Designing a minibinder against a Paracoccaceae carrier domain

The binder covered a mostly helical patch on a carrier domain-containing protein from Paracoccaceae. Exposed isoleucine, valine and leucine side chains lay along one target helix, with a proline and a phenylalanine nearby and acidic residues around them. The 67-residue minibinder met this surface with its second and third helices.

Target sequence: MTALIETELFQFLRAQVVQRSRAPAERVTPDAKLSDLGMQSIDAVLLCGEIEDRFEVEIDPSEIFEHETVGDFAQSVLGRLAA

Starting binder: MDFEEIVEELMRIPEFREAAEYLKRKWRRARRRRDREARDKLIKTLLRIFKDHGLDRKYFDALAKLL

Predicted starting complex, target first:
């Protein structure tokens, strides 16, 4: 079983968050909330689009707002990739 | 006023253009598939963007009526 933080998905997500929010990479942990990292709604939507393009997966943009933490969102997306 | 008309207004603002284009593509796909849940989720997403970024309230009211 691969830890979430070691997955390519989480590493990509963290890089996108760092790029868009100026949060240091150390703060982008599975327990982090996007609102606490300085991500605006527009940035979160664009992040969804970037994940779709990188991993060839379909995401409803509202999903990123439905999860309390970055980790919960990432796990939801990861589950689609494993299917 | 419908979803696409509201998205077109958002596209006129440079900071939001890329996200608006993305949402427009998602909307058109959801419409073609007759996927009502995806359409409702997209409306809610656009509502959040307008609310969080303090955009014109008339668009917020128009979007809320579509739900």
């Amino acid at each position: 079983m691969t830890a979430l933080i070691e997955t390519e998905l989480f590493q990509f997500l963290r890089a996108q968050v760092v790029q868009r929010s100026r949060a240091p990479a150390e703060r982008v942990t599975p327990d982090a909330k996007l609102s606490d990292l300085g991500m605006q709604s527009i940035d979160a939507v664009l992040l969804c689009g970037e994940i779709e393009d990188r991993f060839e997966v379909e995401i409803d943009p509202s999903e990123i707002f439905e999860h309390e933490t970055v980790g919960d969102f990432a796990q939801s997306v990861l589950g689609r990739l494993a299917a | 006023m419908d979803f696409e008309e509201i998205v077109e207004e958002l596209m006129r603002i440079p900071e939001f253009r890329e996200a608006a284009e993305y949402l427009k593509r998602k909307w058109r796909r959801a419409r073609r598939r007759r996927d009502r849940e995806a359409r409702d989720k997209l409306i809610k997403t656009l509502l959040r963007i307008f609310k969080d970024h303090g955009l014109d309230r008339k668009y917020f009211d128009a979007l809320a009526k579509l739900l």

All structures and binding effects described here were computed, and none was measured. Each variant added mutations to the incumbent, the best binder so far, and was compared with it. Mutations are always in the binder, and target residues are marked as such.

Variant 1. Lys26Pro replaced a lysine that formed a salt bridge with target Glu52 and a hydrogen bond to the backbone of target Ile59. Asp52Glu lengthened a side chain hydrogen-bonded to target Ser41. Predicted binding was essentially unchanged, and the starting design stayed. Pro26 rested against target Asp60 and Pro61, the glutamate still bonded to target Ser41, and binder Tyr22 switched hydrogen-bond partners to target Glu50 and Asp53. These contacts may have offset the lost ones.

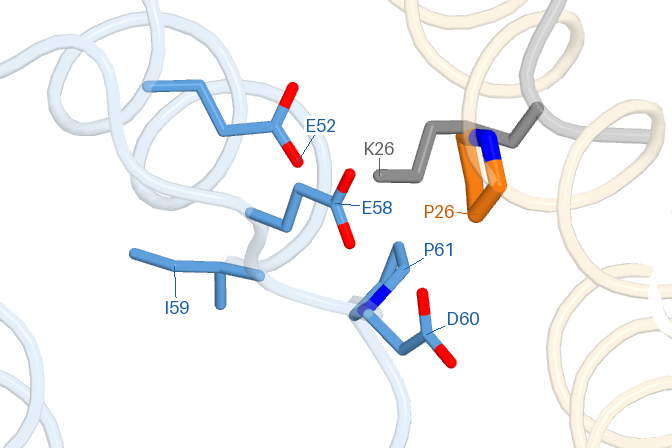
Lys26Pro near target Glu52, Ile59, Asp60 and Pro61, with the old side chain gray, the new one orange and target residues blue. Here and below, any dashes link polar atoms that lie close in one sampled model; the description keeps to bonds found in a majority of the models.

Variant 2. Glu15Lys reversed a charge that grazed target Ile42, and Lys65Arg altered a fourth-helix residue with no lasting target contact. Predicted affinity hardly moved, so neither was kept. Lys15 only brushed target Gln40 and Ile42, and Arg65 stayed clear, suggesting that both were too peripheral to matter much.

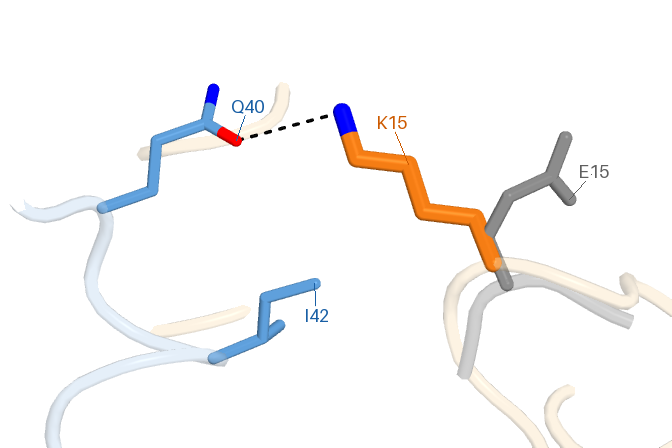
Glu15Lys beside target Gln40 and Ile42.

Variant 3. Ala19Gly removed a methyl group nestled against target Ile42 and Leu46, while Arg48Gln changed a residue lying on target Phe65. Predicted affinity decreased, and the pair was dropped. Gln48 still reached target Phe65, but Gly19 scarcely met the hydrophobic patch. Lost packing and glycine's poor helix propensity are plausible causes, although Gln48 may have contributed.

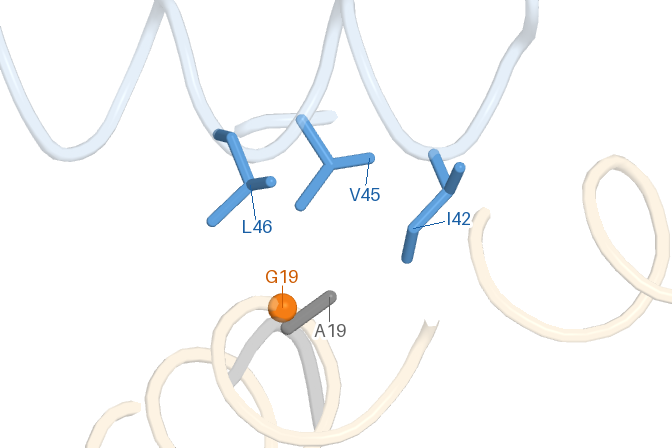
Ala19Gly opposite target Ile42, Val45 and Leu46.

Variant 4. Arg12Lys in the first helix and Glu21Ala in the second changed residues without steady target contacts. The incumbent stayed, with predicted binding about the same. Neither replacement engaged the target, which probably explains the indifference.

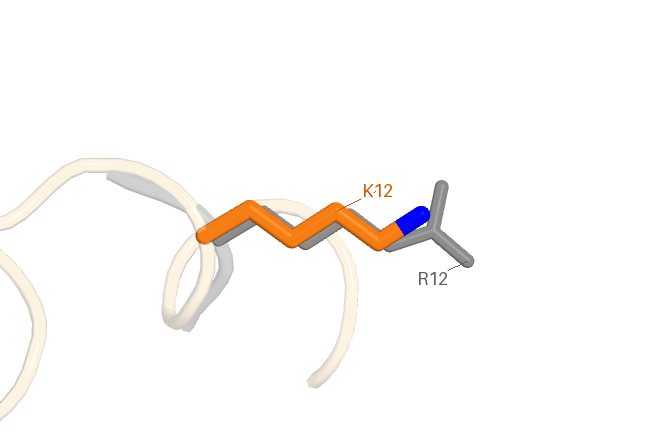
Arg12Lys, with no target residue close enough to draw.

Variant 5. Phe16Leu removed an aromatic ring from target Ile42, and Lys41Glu reversed the charge of a residue salt-bridged to target Asp60. Predicted binding was reduced, and both were discarded. Leu16 still contacted target Ile42. Glu41 hydrogen-bonded to target Ser62 but lost the salt bridge and sat near target Glu66, likely an unfavorable meeting of acids. Binder His53 also lost its hydrogen bond to the target Ile42 backbone.

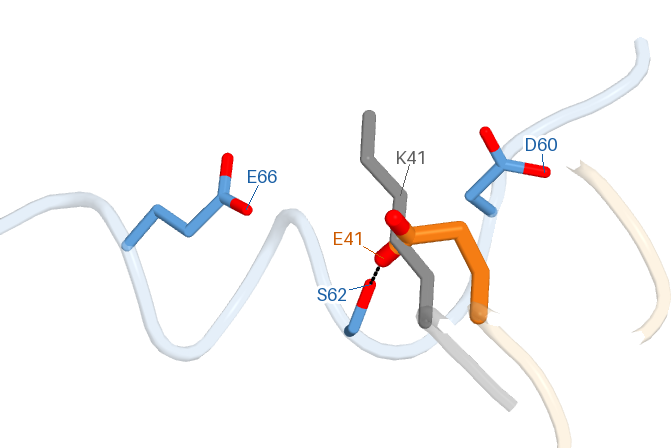
Lys41Glu among target Asp60, Ser62 and Glu66.

Variant 6. Phe16Tyr added a hydroxyl to the ring on target Ile42, and Tyr59Leu changed a fourth-helix residue that had no steady contact with the target. Predicted affinity increased, making this the new incumbent. Tyr16 lay against target Ile42 as phenylalanine had, and Leu59 remained off the interface. The contacts did not explain the gain or show which mutation supplied it.

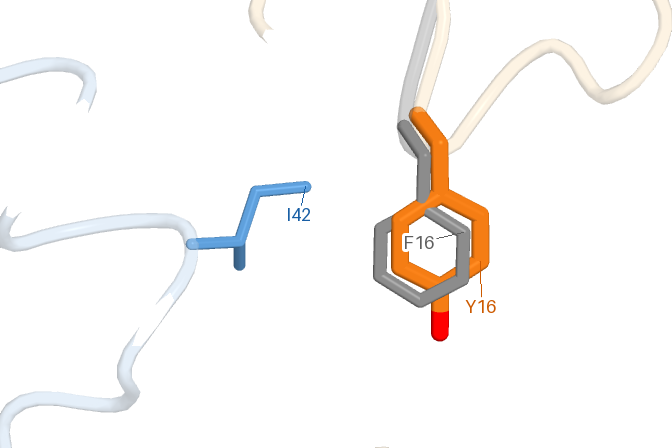
Phe16Tyr next to target Ile42.

Variant 7. Leu23Thr put a small polar residue in place of a leucine touching target Val45. Ala38Val enlarged a residue that skimmed target Asp60. Predicted affinity decreased sharply, and neither was retained. Neither new side chain held a target contact. Losing leucine's hydrophobic bulk may have been costly, and both replacements are beta-branched, which helices tend to accommodate less well.

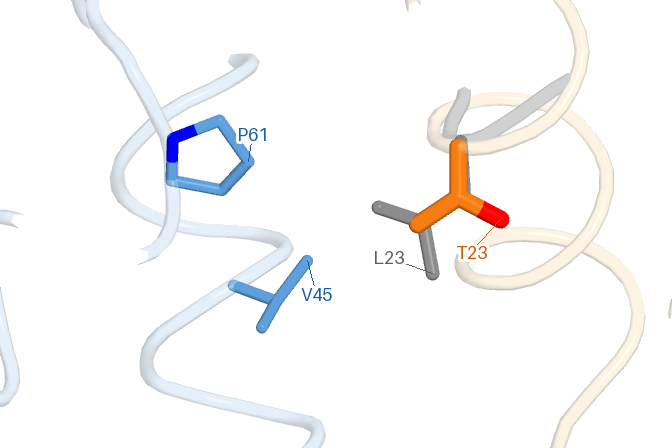
Leu23Thr with target Val45 and Pro61.

Variant 8. Glu18Asp shortened a residue resting on target Leu46 near the like-charged target Glu50. Ile49Thr altered one wedged against target Ser41 and Val45. Predicted binding was reduced, leaving the incumbent in place. Both smaller side chains made only glancing contacts, so thinner coverage of the target helix was a likely cause.

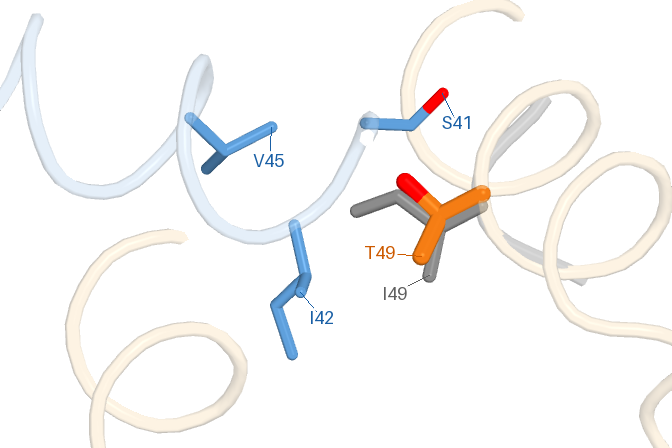
Ile49Thr facing target Ser41, Ile42 and Val45.

Variant 9. Glu15Tyr placed a ring at the position grazing target Ile42. Tyr22Ile removed one that spanned target Val45, Gly49, Glu52 and Pro61 and hydrogen-bonded to that glutamate. The pair was rejected after predicted affinity decreased. Tyr15 bonded to target Gln40 and leaned on target Ile42, but Ile22 reached only target Val45 and Leu46. Glycine leaves room on a helix surface for a flat ring, and isoleucine probably could not fill the space over target Gly49.

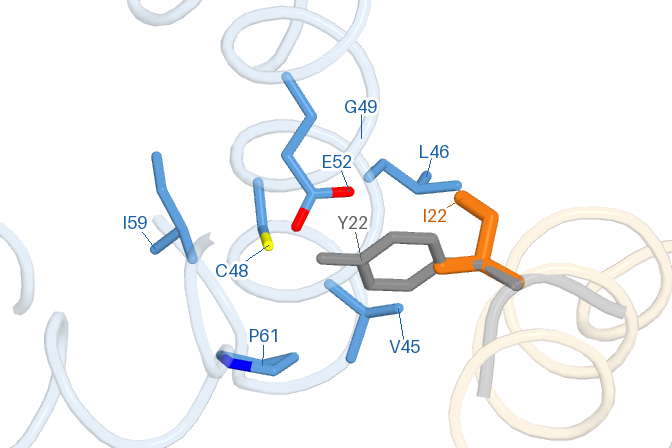
Tyr22Ile amid target Val45, Leu46, Gly49, Glu52 and Pro61.

Variant 10. Arg48His changed the residue on target Phe65. His53Val replaced a histidine that lay against target Gln40 and Ile42 and hydrogen-bonded to the latter's backbone. Predicted binding was greatly reduced, and the incumbent stood. His48 preserved the contact with target Phe65, whereas Val53, whose side chain cannot hydrogen-bond, lost touch with the target. That made position 53 the likelier source of the drop.

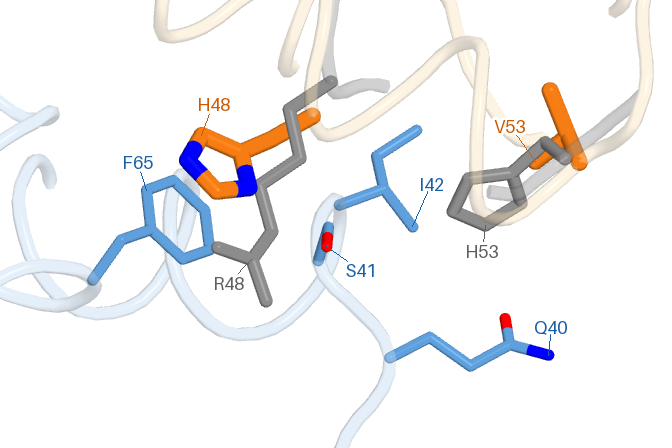
Arg48His and His53Val with target Gln40, Ser41, Ile42 and Phe65.

Variant 11. Glu15Ile made the residue skimming target Ile42 hydrophobic, and Arg33Tyr replaced an arginine salt-bridged to target Glu58. Predicted affinity decreased, so both were set aside. Ile15 remained marginal, and Tyr33 found no steady partner. Binder Lys26 picked up a salt bridge to target Glu58, apparently without making up for the arginine.

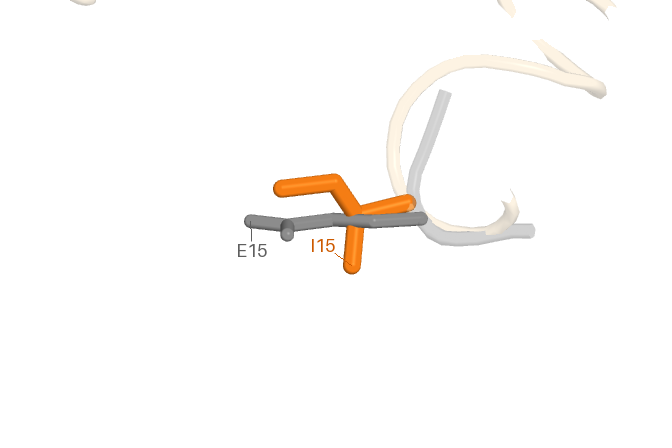
Glu15Ile, with no target residue near enough to appear.

Variant 12. Tyr22Gln removed the ring stretching from target Val45 to Pro61, and Asp52Leu removed the carboxylate bonded to target Ser41. Predicted binding was reduced severely, and the variant was abandoned. The binder had no reliable modelled position on the target, so new contacts could not be read. Giving up broad packing and a polar anchor together may have been too much.

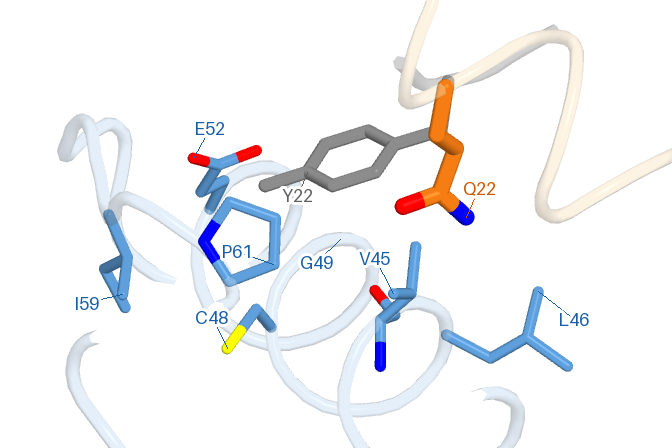
Tyr22Gln with target Val45, Gly49, Glu52 and Pro61.

Variant 13. Lys26Arg changed the partner of target Glu52 and Ile59, and Arg48Lys changed the partner of target Phe65. Both conserved charge. Predicted affinity decreased, and neither was carried forward. Arg26 kept the old bonds and added a salt bridge to target Asp60, while Lys48 touched target Ser41 as well as Phe65. These richer contacts did not account for the decline.

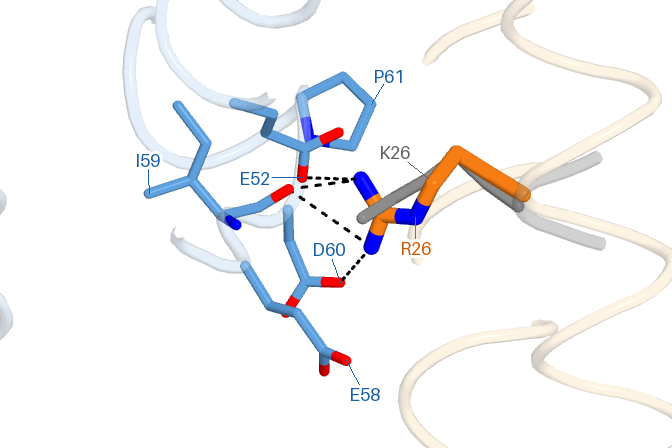
Lys26Arg near target Glu52, Ile59 and Asp60.

Variant 14. Ala19Val enlarged the side chain on target Ile42 and Leu46. Lys41Arg replaced a lysine that, in this incumbent, touched target Asp60 without a salt bridge. Predicted binding was improved, and both joined the incumbent. Val19 extended its packing to target Val45, which binder Leu23 and Ile49 no longer contacted, and Arg41 formed a salt bridge with target Asp60. A snugger hydrophobic fit, better charge pairing or both could have been responsible.

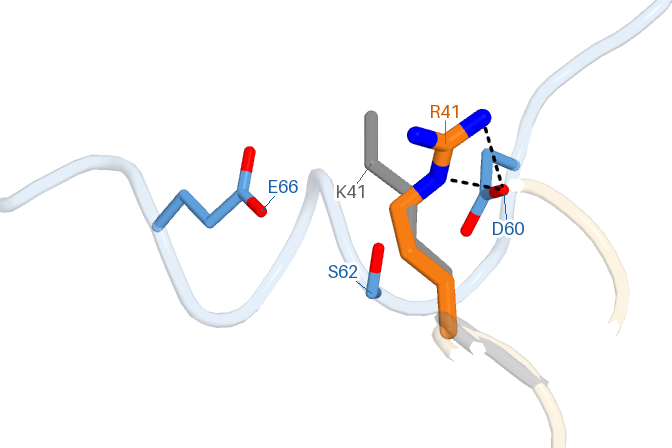
Lys41Arg beside target Asp60, Ser62 and Glu66.

Variant 15. Tyr16Phe restored the original ring on target Ile42, and Val19Phe enlarged the residue on target Ile42, Val45 and Leu46. Predicted affinity decreased, so Tyr16 and Val19 stayed. Both phenylalanines kept their predecessors' partners. A ring may have been too bulky at position 19, or the hydroxyl at 16 may have mattered, but the contacts did not settle it.

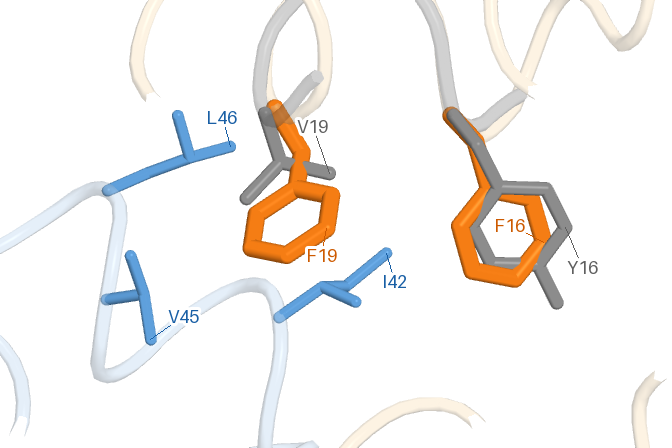
Val19Phe and Tyr16Phe against target Ile42, Val45 and Leu46.

Variant 16. Arg33Lys altered a salt-bridge partner of target Glu58, and His53Asn replaced the histidine on target Gln40 and Ile42. With predicted binding reduced, both were left behind. Lys33 kept the salt bridge, but Asn53 lost the backbone hydrogen bond and merely brushed target Ser41 and Ile42. As with valine earlier, a smaller residue seemed unable to do histidine's job.

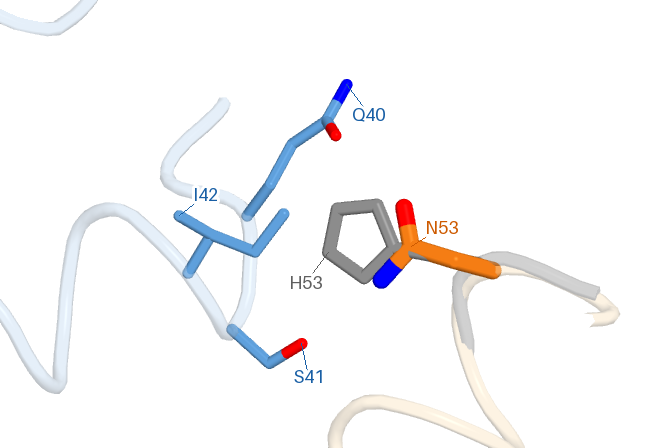
His53Asn near target Gln40, Ser41 and Ile42.

Variant 17. Glu15Lys again changed the residue grazing target Ile42, this time with Arg29Ile, which replaced an arginine salt-bridged to target Glu58. Predicted binding was effectively unchanged, and the incumbent remained. Lys15 settled against target Ile42, while Ile29 made little contact with target Glu58. Either the effects cancelled, or binder Arg33 was partner enough for that acid.

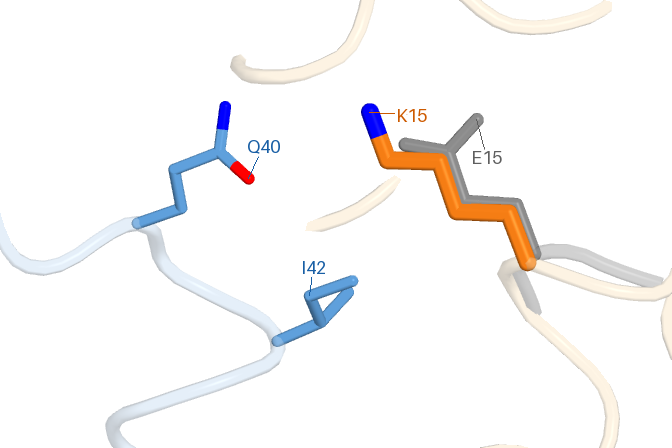
Glu15Lys alongside target Gln40 and Ile42.

The best design overall was variant 14, carrying Phe16Tyr, Ala19Val, Lys41Arg and Tyr59Leu. Its interface was modelled with confidence, and its predicted binding was greatly improved over the start.

Final binder: MDFEEIVEELMRIPEYREVAEYLKRKWRRARRRRDREARDRLIKTLLRIFKDHGLDRKLFDALAKLL

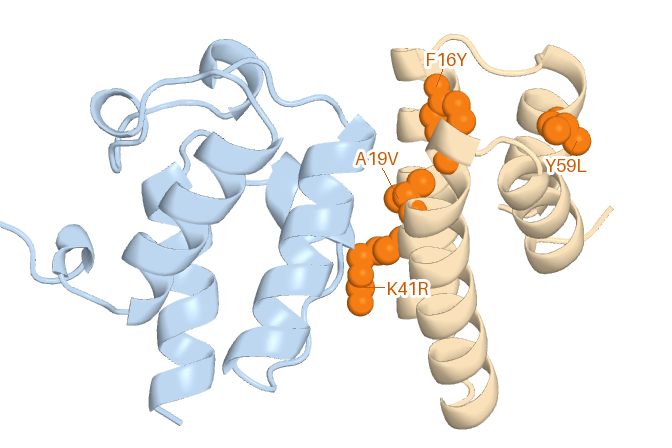
The final complex, with the target pale blue, the binder pale orange and side chains that differ from the start as orange spheres.

Because mutations came in pairs, preferences at single positions remain inferences. The predictions favored close hydrophobic coverage of target Ile42, Val45 and Leu46, using tyrosine at binder position 16, a medium-sized valine at 19 and isoleucine at 49. They also favored Tyr22 lying over target Gly49 and bonding to target Glu52, histidine at 53 for the target Ile42 backbone, and an acid at 52 for target Ser41. Every variant that replaced binder Arg48, on target Phe65, fared worse, though the contacts gave no reason.

Along the acidic edge, the predictions favored positive residues, notably binder Arg41 for target Asp60 and Arg33 for target Glu58, while the salt bridges from positions 26 and 29 appeared more dispensable. They argued against an acid at binder position 41, glycine or phenylalanine at 19, and smaller side chains at 18, 22, 23, 49 and 53.